The binder covers a patch of ferredoxin where hydrophobic side chains and cysteine-bearing loops are bordered by acidic residues. It is a 93-residue minibinder that meets this surface mainly with its strands. All structures and binding effects described here are computed rather than measured, and may be mistaken.

Target sequence: MAFIVTDNCIKCKYTDCVEVCPVDCFYEGPNFLVIDPDECIDCALCEPECPAEAIFSEDELPADQVQFVELNAELAGKWPNITEKKDPLPDAEEWDGKPDKLQYLEK

Starting binder sequence: GVQRVVVIERRKKNGIPILVIELAIERDGFKYRTFHTFEKDKKENVYRLTTIKGMMLIDGLYKPFKPGSISIELLRKVVRRLGIKNVIVELNQ

Here is the predicted structure of the unmutated complex.
């Protein structure tokens, strides 16, 4: 079982979660982060660190966020590894809390 | 002391098997977790310690810290107590 990055991370990309991942299983795209489910050790450290509250264990994933399970796995195979915290995207506070941001995802 | 030990097997994207040993520790009013990543040395059929990361609970959130040598000593005791074989608990430079 893994933790999953979901919709509210899109266009925010705070990266606080990256700093506390003991196995560096986060991967970054232009405006989103994903977790590699095969590398994740289920330590739960990242979940409370996300200012956007975008990270959930797979078991507690809201019903409208289940599409992100496969999306995290797919994009972790394509995107580069991120091991250090970075500044949020410039407009993160504007986008934080907006619904249905998958249409804005940049692959 | 050590409150919980978790031993986790995973594999890196490059196919190298890894073992992660997590220790959850409470000492002198502090709560922290240390994560010890071992990578399999294919020539010697042993897992060698490659990375140690610490996370300390501060104000309800875990913050990274660098564990000292006492973390390695504690890990050795845990490995011995649990009978974990084929692990080398020394950081290579």
């Amino acid at each position: 079982m893994a933790f999953i990055v979901t919709d509210n991370c899109i266009k925010c990309k705070y990266t606080d979660c990256v700093e506390v991942c003991p196995v560096d299983c986060f991967y970054e795209g232009p405006n989103f982060l994903v977790i590699d489910p095969d590398e994740c050790i289920d330590c739960a450290l990242c979940e409370p660190e996300c200012p956007a509250e975008a990270i959930f264990s797979e078991d507690e994933l809201p019903a409208d966020q289940v599409q992100f399970v496969e999306l995290n796995a797919e994009l972790a195979g394509k995107w580069p590894n991120i091991t250090e915290k970075k500044d949020p995207l410039p407009d993160a506070e504007e986008w934080d809390g907006k619904p249905d941001k998958l249409q804005y995802l940049e692959k | 002391g050590v409150q919980r030990v978790v031993v986790i097997e995973r594999r890196k994207k490059n196919g190298i098997p890894i073992l992660v040993i997590e220790l959850a520790i409470e000492r002198d009013g502090f709560k922290y977790r240390t994560f010890h990543t071992f990578e399999k040395d294919k020539k010697e059929n042993v897992y060698r310690l490659t990375t140690i990361k610490g996370m300390m609970l501060i104000d309800g959130l875990y913050k990274p810290f660098k564990p000292g040598s006492i973390s390695i000593e504690l890990l050795r005791k845990v490995v011995r107590r649990l009978g974990i074989k084929n692990v080398i608990v020394e950081l290579n430079q």

The first variant changes K to Q at position 13, in a binder loop. The lysine rests against target Y27, forms a salt bridge with D36 and hydrogen bonds to the backbone of A76. This binder is predicted to bind far less avidly than the starting design, which is retained. No reliable bound arrangement emerges, so the new contacts are unknown. Glutamine is shorter and neutral, and may be a poor substitute on this acidic surface.

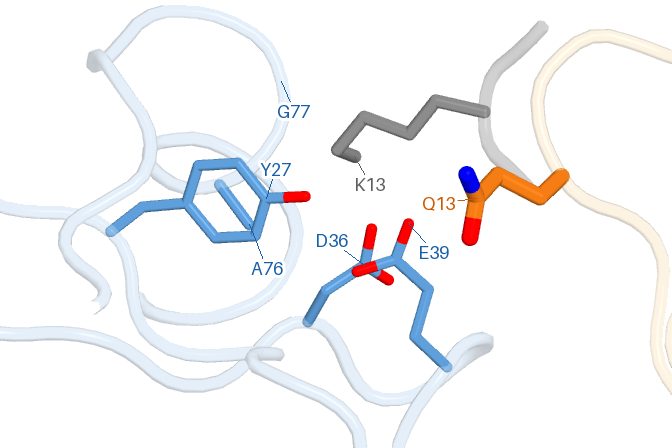
K to Q at position 13, overlaid on the earlier pose near target Y27, D36 and A76, with the old side chain gray, the new one orange and target residues blue. Here and below, any dashes link polar atoms that lie close in one sampled model; the text counts only contacts that most of the models share.

The next mutation is Y to E at position 62, in the fifth strand, where the tyrosine lies against target L45 and makes a backbone hydrogen bond to E49. The modelled interaction is greatly weakened, and the starting design stays. Again the binder cannot be placed with confidence. Glutamate probably both removes hydrophobic cover from L45 and brings a negative charge near E49.

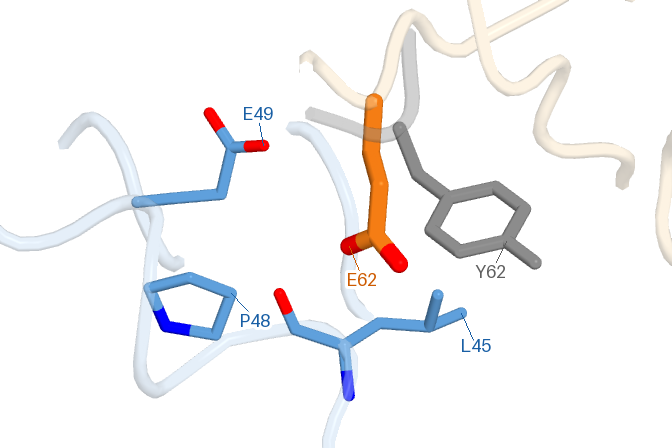
Y to E at position 62, overlaid on the earlier pose beside target L45, P48 and E49.

In the first strand, I to K at position 8 replaces a side chain that contacts target I41. Introducing it increases predicted affinity, and this variant becomes the best design so far. The lysine keeps the I41 contact and adds a salt bridge with D42. It likely suits this boundary because its hydrocarbon stem can cover a nonpolar residue while its charged tip reaches the acidic neighbor.

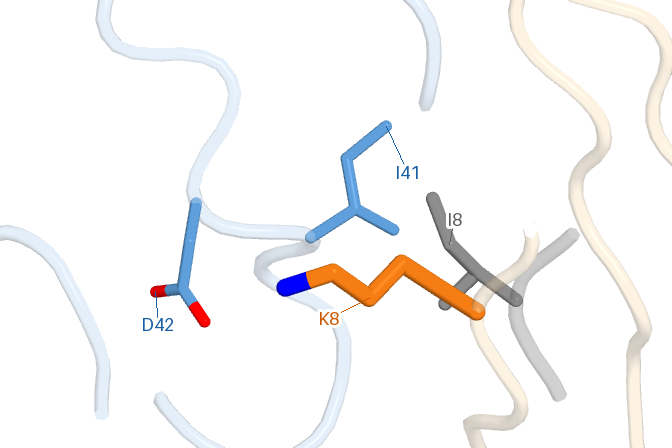
I to K at position 8, with target I41 and D42.

The mutation M to F at position 55, in the fourth strand, alters a residue touching target V20 and L45. Its computed consequence is a gain in binding, and F55 is carried forward alongside K8. Phenylalanine preserves both contacts and also reaches P22. The broad, rigid ring probably covers this hydrophobic patch more fully than methionine does.

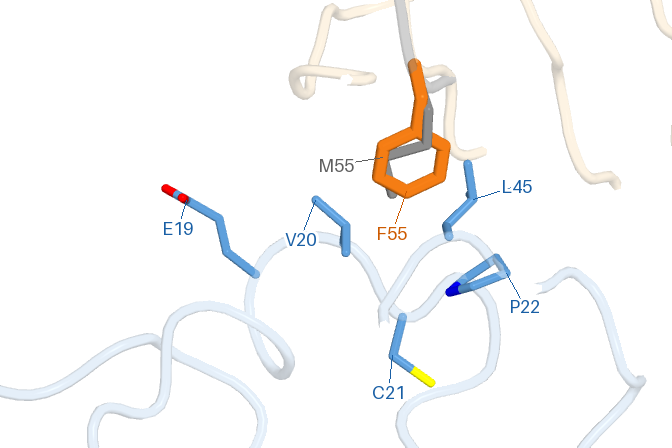
M to F at position 55, with target V20, P22 and L45.

With K to R at position 12, the residue replaced only grazes target E39. Predicted affinity holds at about the same level, and the mutation is not adopted. Arginine brushes V23 as well as E39, but these marginal contacts apparently add little.

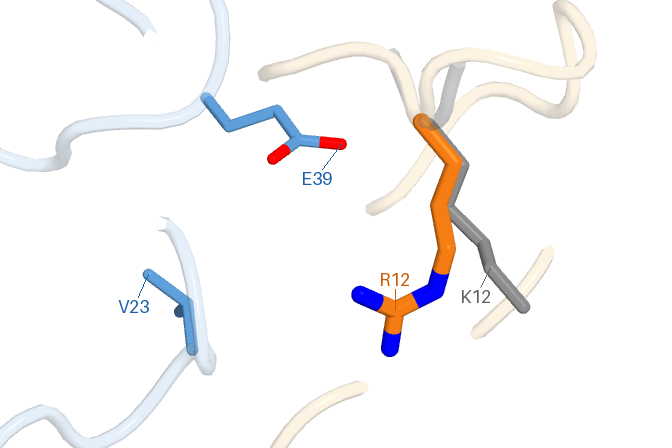
K to R at position 12, with target V23 and E39.

The following variant carries F to L at position 35, in the third strand, where the ring contacts target P22, I41, C43 and L45. It should bind far less avidly than the best design so far, according to the prediction, and F35 stays. Leucine retains only the P22 contact. Hydrophobicity alone seems insufficient here, since the smaller side chain does not span the patch.

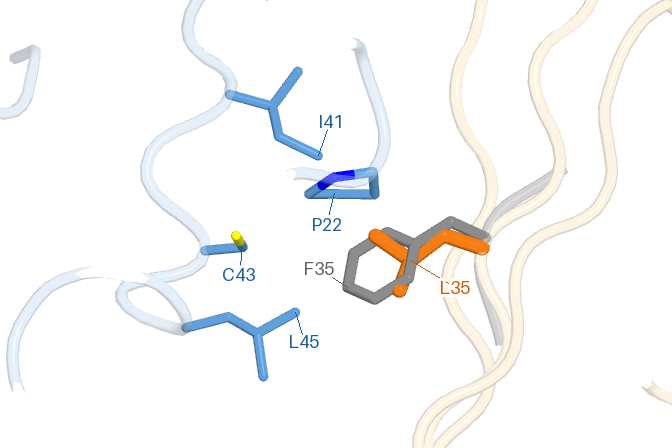
F to L at position 35, with target P22, I41, C43 and L45.

One variant combines K to R at position 8 with Y to L at position 62. In the best design so far, K8 lies against target I41, hydrogen bonds to its backbone and pairs with D42, while Y62 touches L45. The modelled interaction is much weakened, and neither mutation is kept. R8 maintains the I41 contacts but lacks the salt bridge, and L62 still touches L45. Elsewhere, binder K13 loses its salt bridge with D36, and binder R33 its hydrogen bond to the C43 backbone. This suggests a shifted fit that cannot be assigned to either mutation alone.

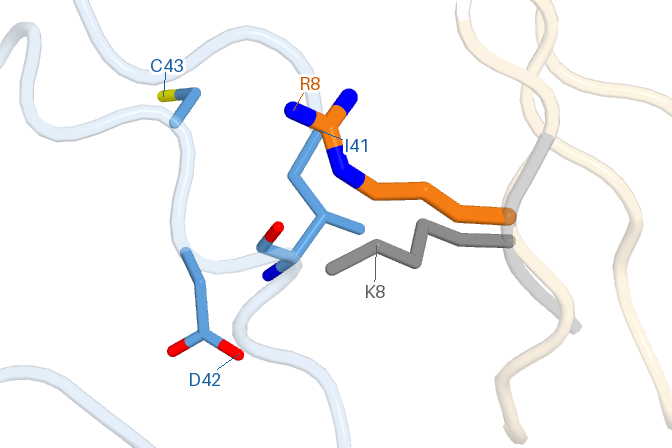
K to R at position 8, one of the paired mutations, with target I41, D42 and C43.

In the binder's second strand, V to K at position 20 replaces a small side chain that sits against target I41. Introducing it sharply decreases predicted affinity, so the valine remains. The modelling finds no dependable placement for this variant. A long, charged side chain is probably hard to accommodate against the hydrophobic center of the site.

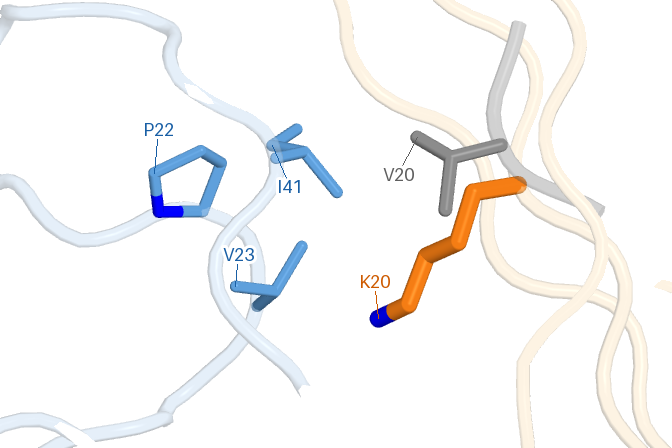
V to K at binder position 20, with target P22, V23 and I41.

The mutation R to F at position 10 removes an arginine that hydrogen bonds to the backbone of target C40, contacts I41 and forms a salt bridge with D42. The computed result is little difference in binding, and R10 is retained. Phenylalanine lies against V23, E39 and I41. Binder K8 loses its bonds to the I41 backbone and D42, and binder K13 its backbone bond to E39. The added nonpolar contact may offset these polar losses.

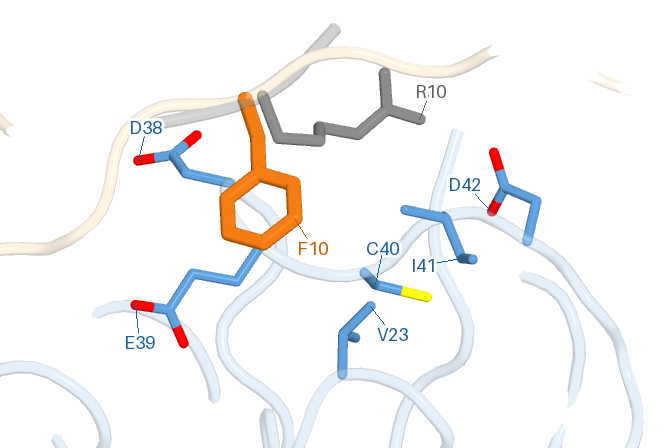
R to F at position 10, with target V23, E39, C40, I41 and D42.

With F to D at position 55, the ring covering target V20, P22 and L45 gives way to a short acidic side chain. Predicted affinity falls steeply, and F55 stays. Aspartate touches only L45, and the interface rearranges. Binder I18, T37 and K53 gain contacts with V23, the P22 backbone and the E19 backbone, respectively, but K8 leaves I41, and both K8 and R10 lose D42. A charge on this nonpolar patch probably displaces the binder.

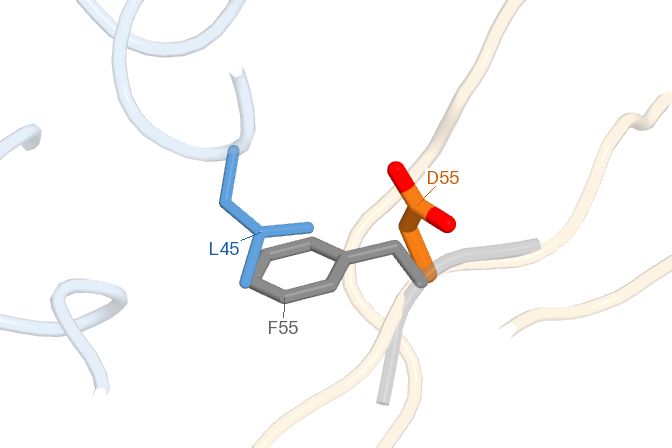
F to D at position 55 near target L45, with the old binder overlaid on the new pose.

Another variant has K to Y at position 8, replacing the lysine that engages target I41 and D42. It is expected to bind less avidly than the best design so far and is set aside. Tyrosine still contacts I41 but makes neither the backbone hydrogen bond nor the salt bridge, and binder V20 loses touch with I41. Like the original isoleucine, it appears to supply only the nonpolar part of what lysine offers.

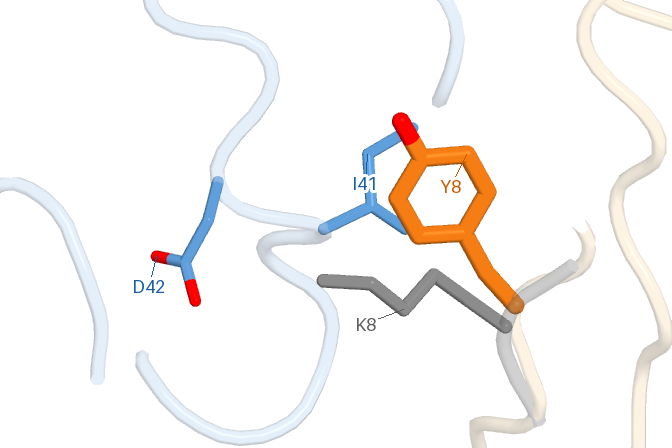
K to Y at position 8, with target I41 and D42.

The mutation R to K at position 80 affects a residue in the binder's helix that has no persistent contact with the target. The modelled interaction is essentially preserved, and the design is left as it is. Lysine makes no lasting contact either, consistent with a conservative exchange outside the interface.

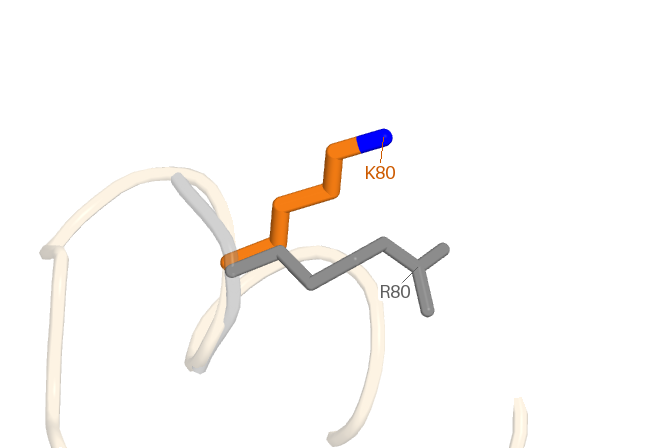
R to K at position 80, with no target residue close enough to be drawn.

Next, K to Y at position 12 accompanies K to Y at position 13. K12 grazes target E39, whereas K13 contacts Y27, pairs with D36, bonds to the A76 backbone and uses its own backbone to bond to E39. Introducing the pair decreases predicted affinity, and both lysines stay. Y12 only brushes V23 and E39, and Y13 keeps just the backbone bond to E39. The losses cluster at position 13, although removing positive charge at either position could contribute.

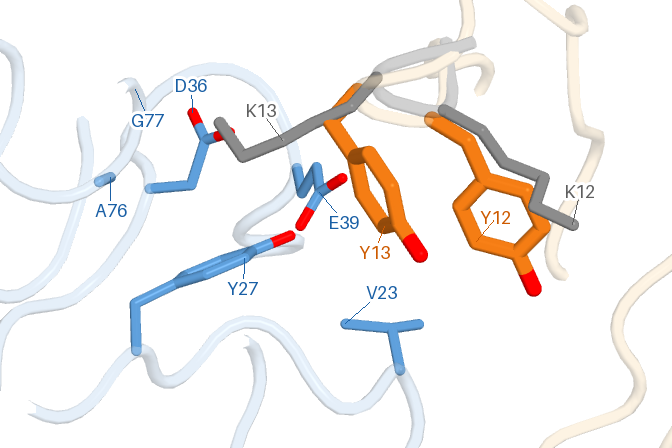
K to Y at positions 12 and 13, with target V23, Y27, D36, E39 and A76.

The mutation F to H at position 35 puts a smaller, polar ring in place of the one spanning target P22, I41, C43 and L45. The computed consequence is a large loss of binding, and F35 is kept. Histidine contacts only P22, and binder K8 loses its salt bridge with D42. Together with the leucine variant, this suggests that the site needs both the size and the nonpolar face of phenylalanine.

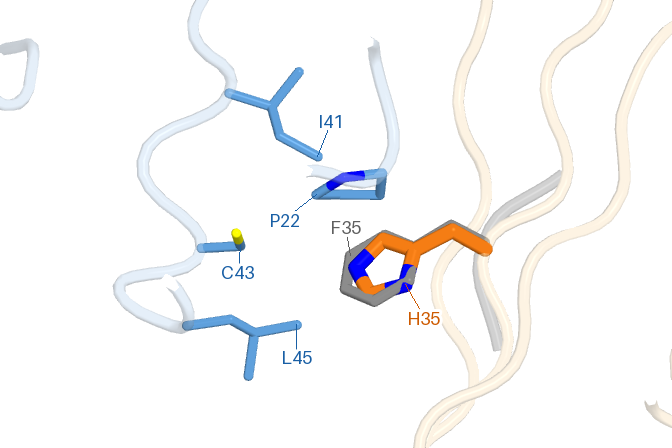
F to H at position 35, with target P22, I41, C43 and L45.

A further variant joins R to W at position 11 with K to E at position 13. R11 makes only glancing contact with target D38 and E39, while K13 engages Y27, D36, E39 and A76. Predicted affinity decreases, and neither mutation is adopted. W11 remains peripheral. E13 touches and hydrogen bonds to Y27 and keeps the backbone bond to E39, but loses D36 and A76. Repulsion from nearby acidic residues is plausible, though the effects of the two mutations cannot be separated.

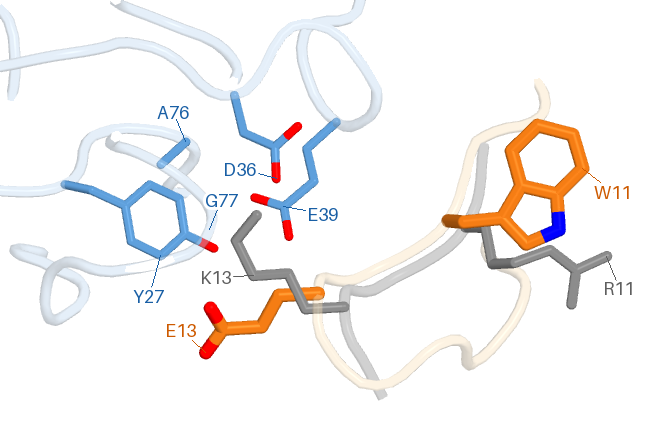
K to E at position 13 and R to W at position 11, with target Y27, D36, E39 and A76.

The mutation R to Q at position 10 replaces the arginine that engages target C40, I41 and D42. This binder is predicted to bind less avidly than the best design so far, so R10 remains. Glutamine keeps only the hydrogen bond to the C40 backbone, and binder K8 loses its bond to the I41 backbone. Unlike phenylalanine, glutamine seems to give up the salt bridge without supplying nonpolar contact in return.

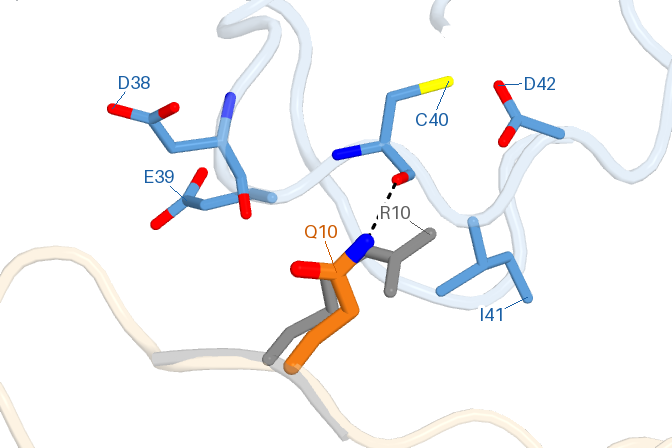
R to Q at position 10, with target C40, I41 and D42.

The mutation K to R at position 13 is combined with F to N at position 30, in the third strand. K13 contacts target Y27, D36, E39 and A76, and F30 has no consistent target contact. The modelled interaction is strengthened, and both mutations are carried forward. R13 keeps the Y27, E39 and A76 interactions and adds a hydrogen bond to the W79 backbone, although it loses D36. N30 also makes no regular contact. Arginine's reach and additional hydrogen bond donors offer a plausible explanation, but no variant isolates it from the change at position 30.

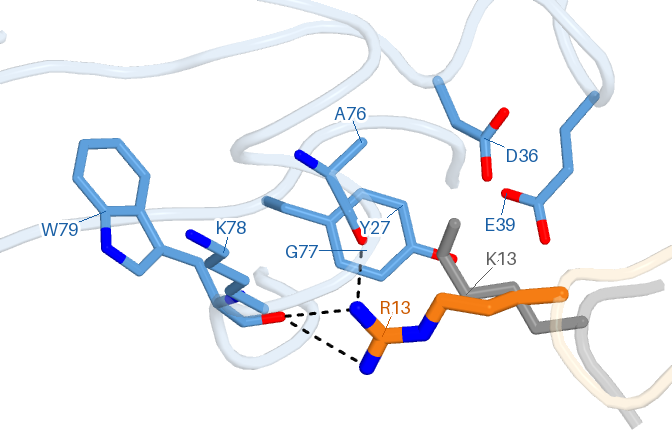
K to R at position 13, with target Y27, D36, E39, A76 and W79.

The best design overall carries I to K at position 8, K to R at position 13, F to N at position 30 and M to F at position 55. It is predicted to bind far more strongly than the starting design, with a confidently modelled interface.

Final binder sequence: GVQRVVVKERRKRNGIPILVIELAIERDGNKYRTFHTFEKDKKENVYRLTTIKGFMLIDGLYKPFKPGSISIELLRKVVRRLGIKNVIVELNQ

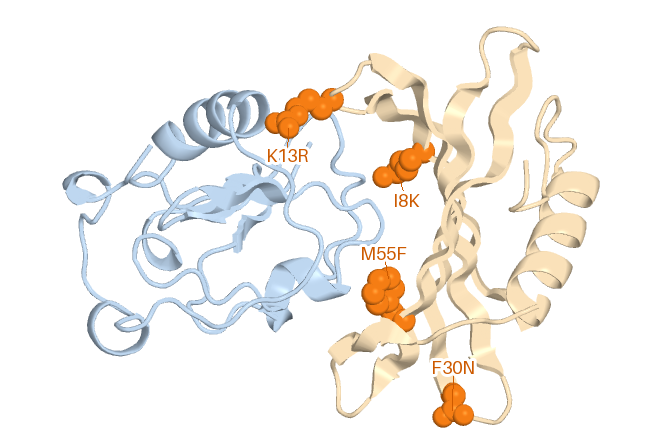
The final complex, with the target pale blue, the binder pale orange and side chains that differ from the start shown as orange spheres.

The predictions favor a binder that covers the hydrophobic center formed by target V20, P22, I41, C43 and L45. Phenylalanine suits binder positions 35 and 55, supported by the small, nonpolar V20 and by Y62. Smaller or polar replacements at position 35, acids at 55 or 62, and lysine at 20 are strongly disfavored. Binder R33, K53, L61, K63 and P64 complete the interface, including salt bridges from K53 to target D24 and from K63 to E49, but their preferences are untested.

Around that center, the predictions favor long, basic side chains that can rest on nonpolar surface and donate hydrogen bonds to the target backbone. Lysine is preferred to isoleucine or tyrosine at position 8, where it engages target I41, although in the final model only R10 pairs with D42. Position 10 accepts arginine or phenylalanine, both of which contact I41, more readily than glutamine. Position 13 favors lysine or arginine reaching Y27 and the A76 backbone, as every variant with a neutral or acidic residue there fares worse. Exchanging one basic residue for another at positions 12 and 80 offers little.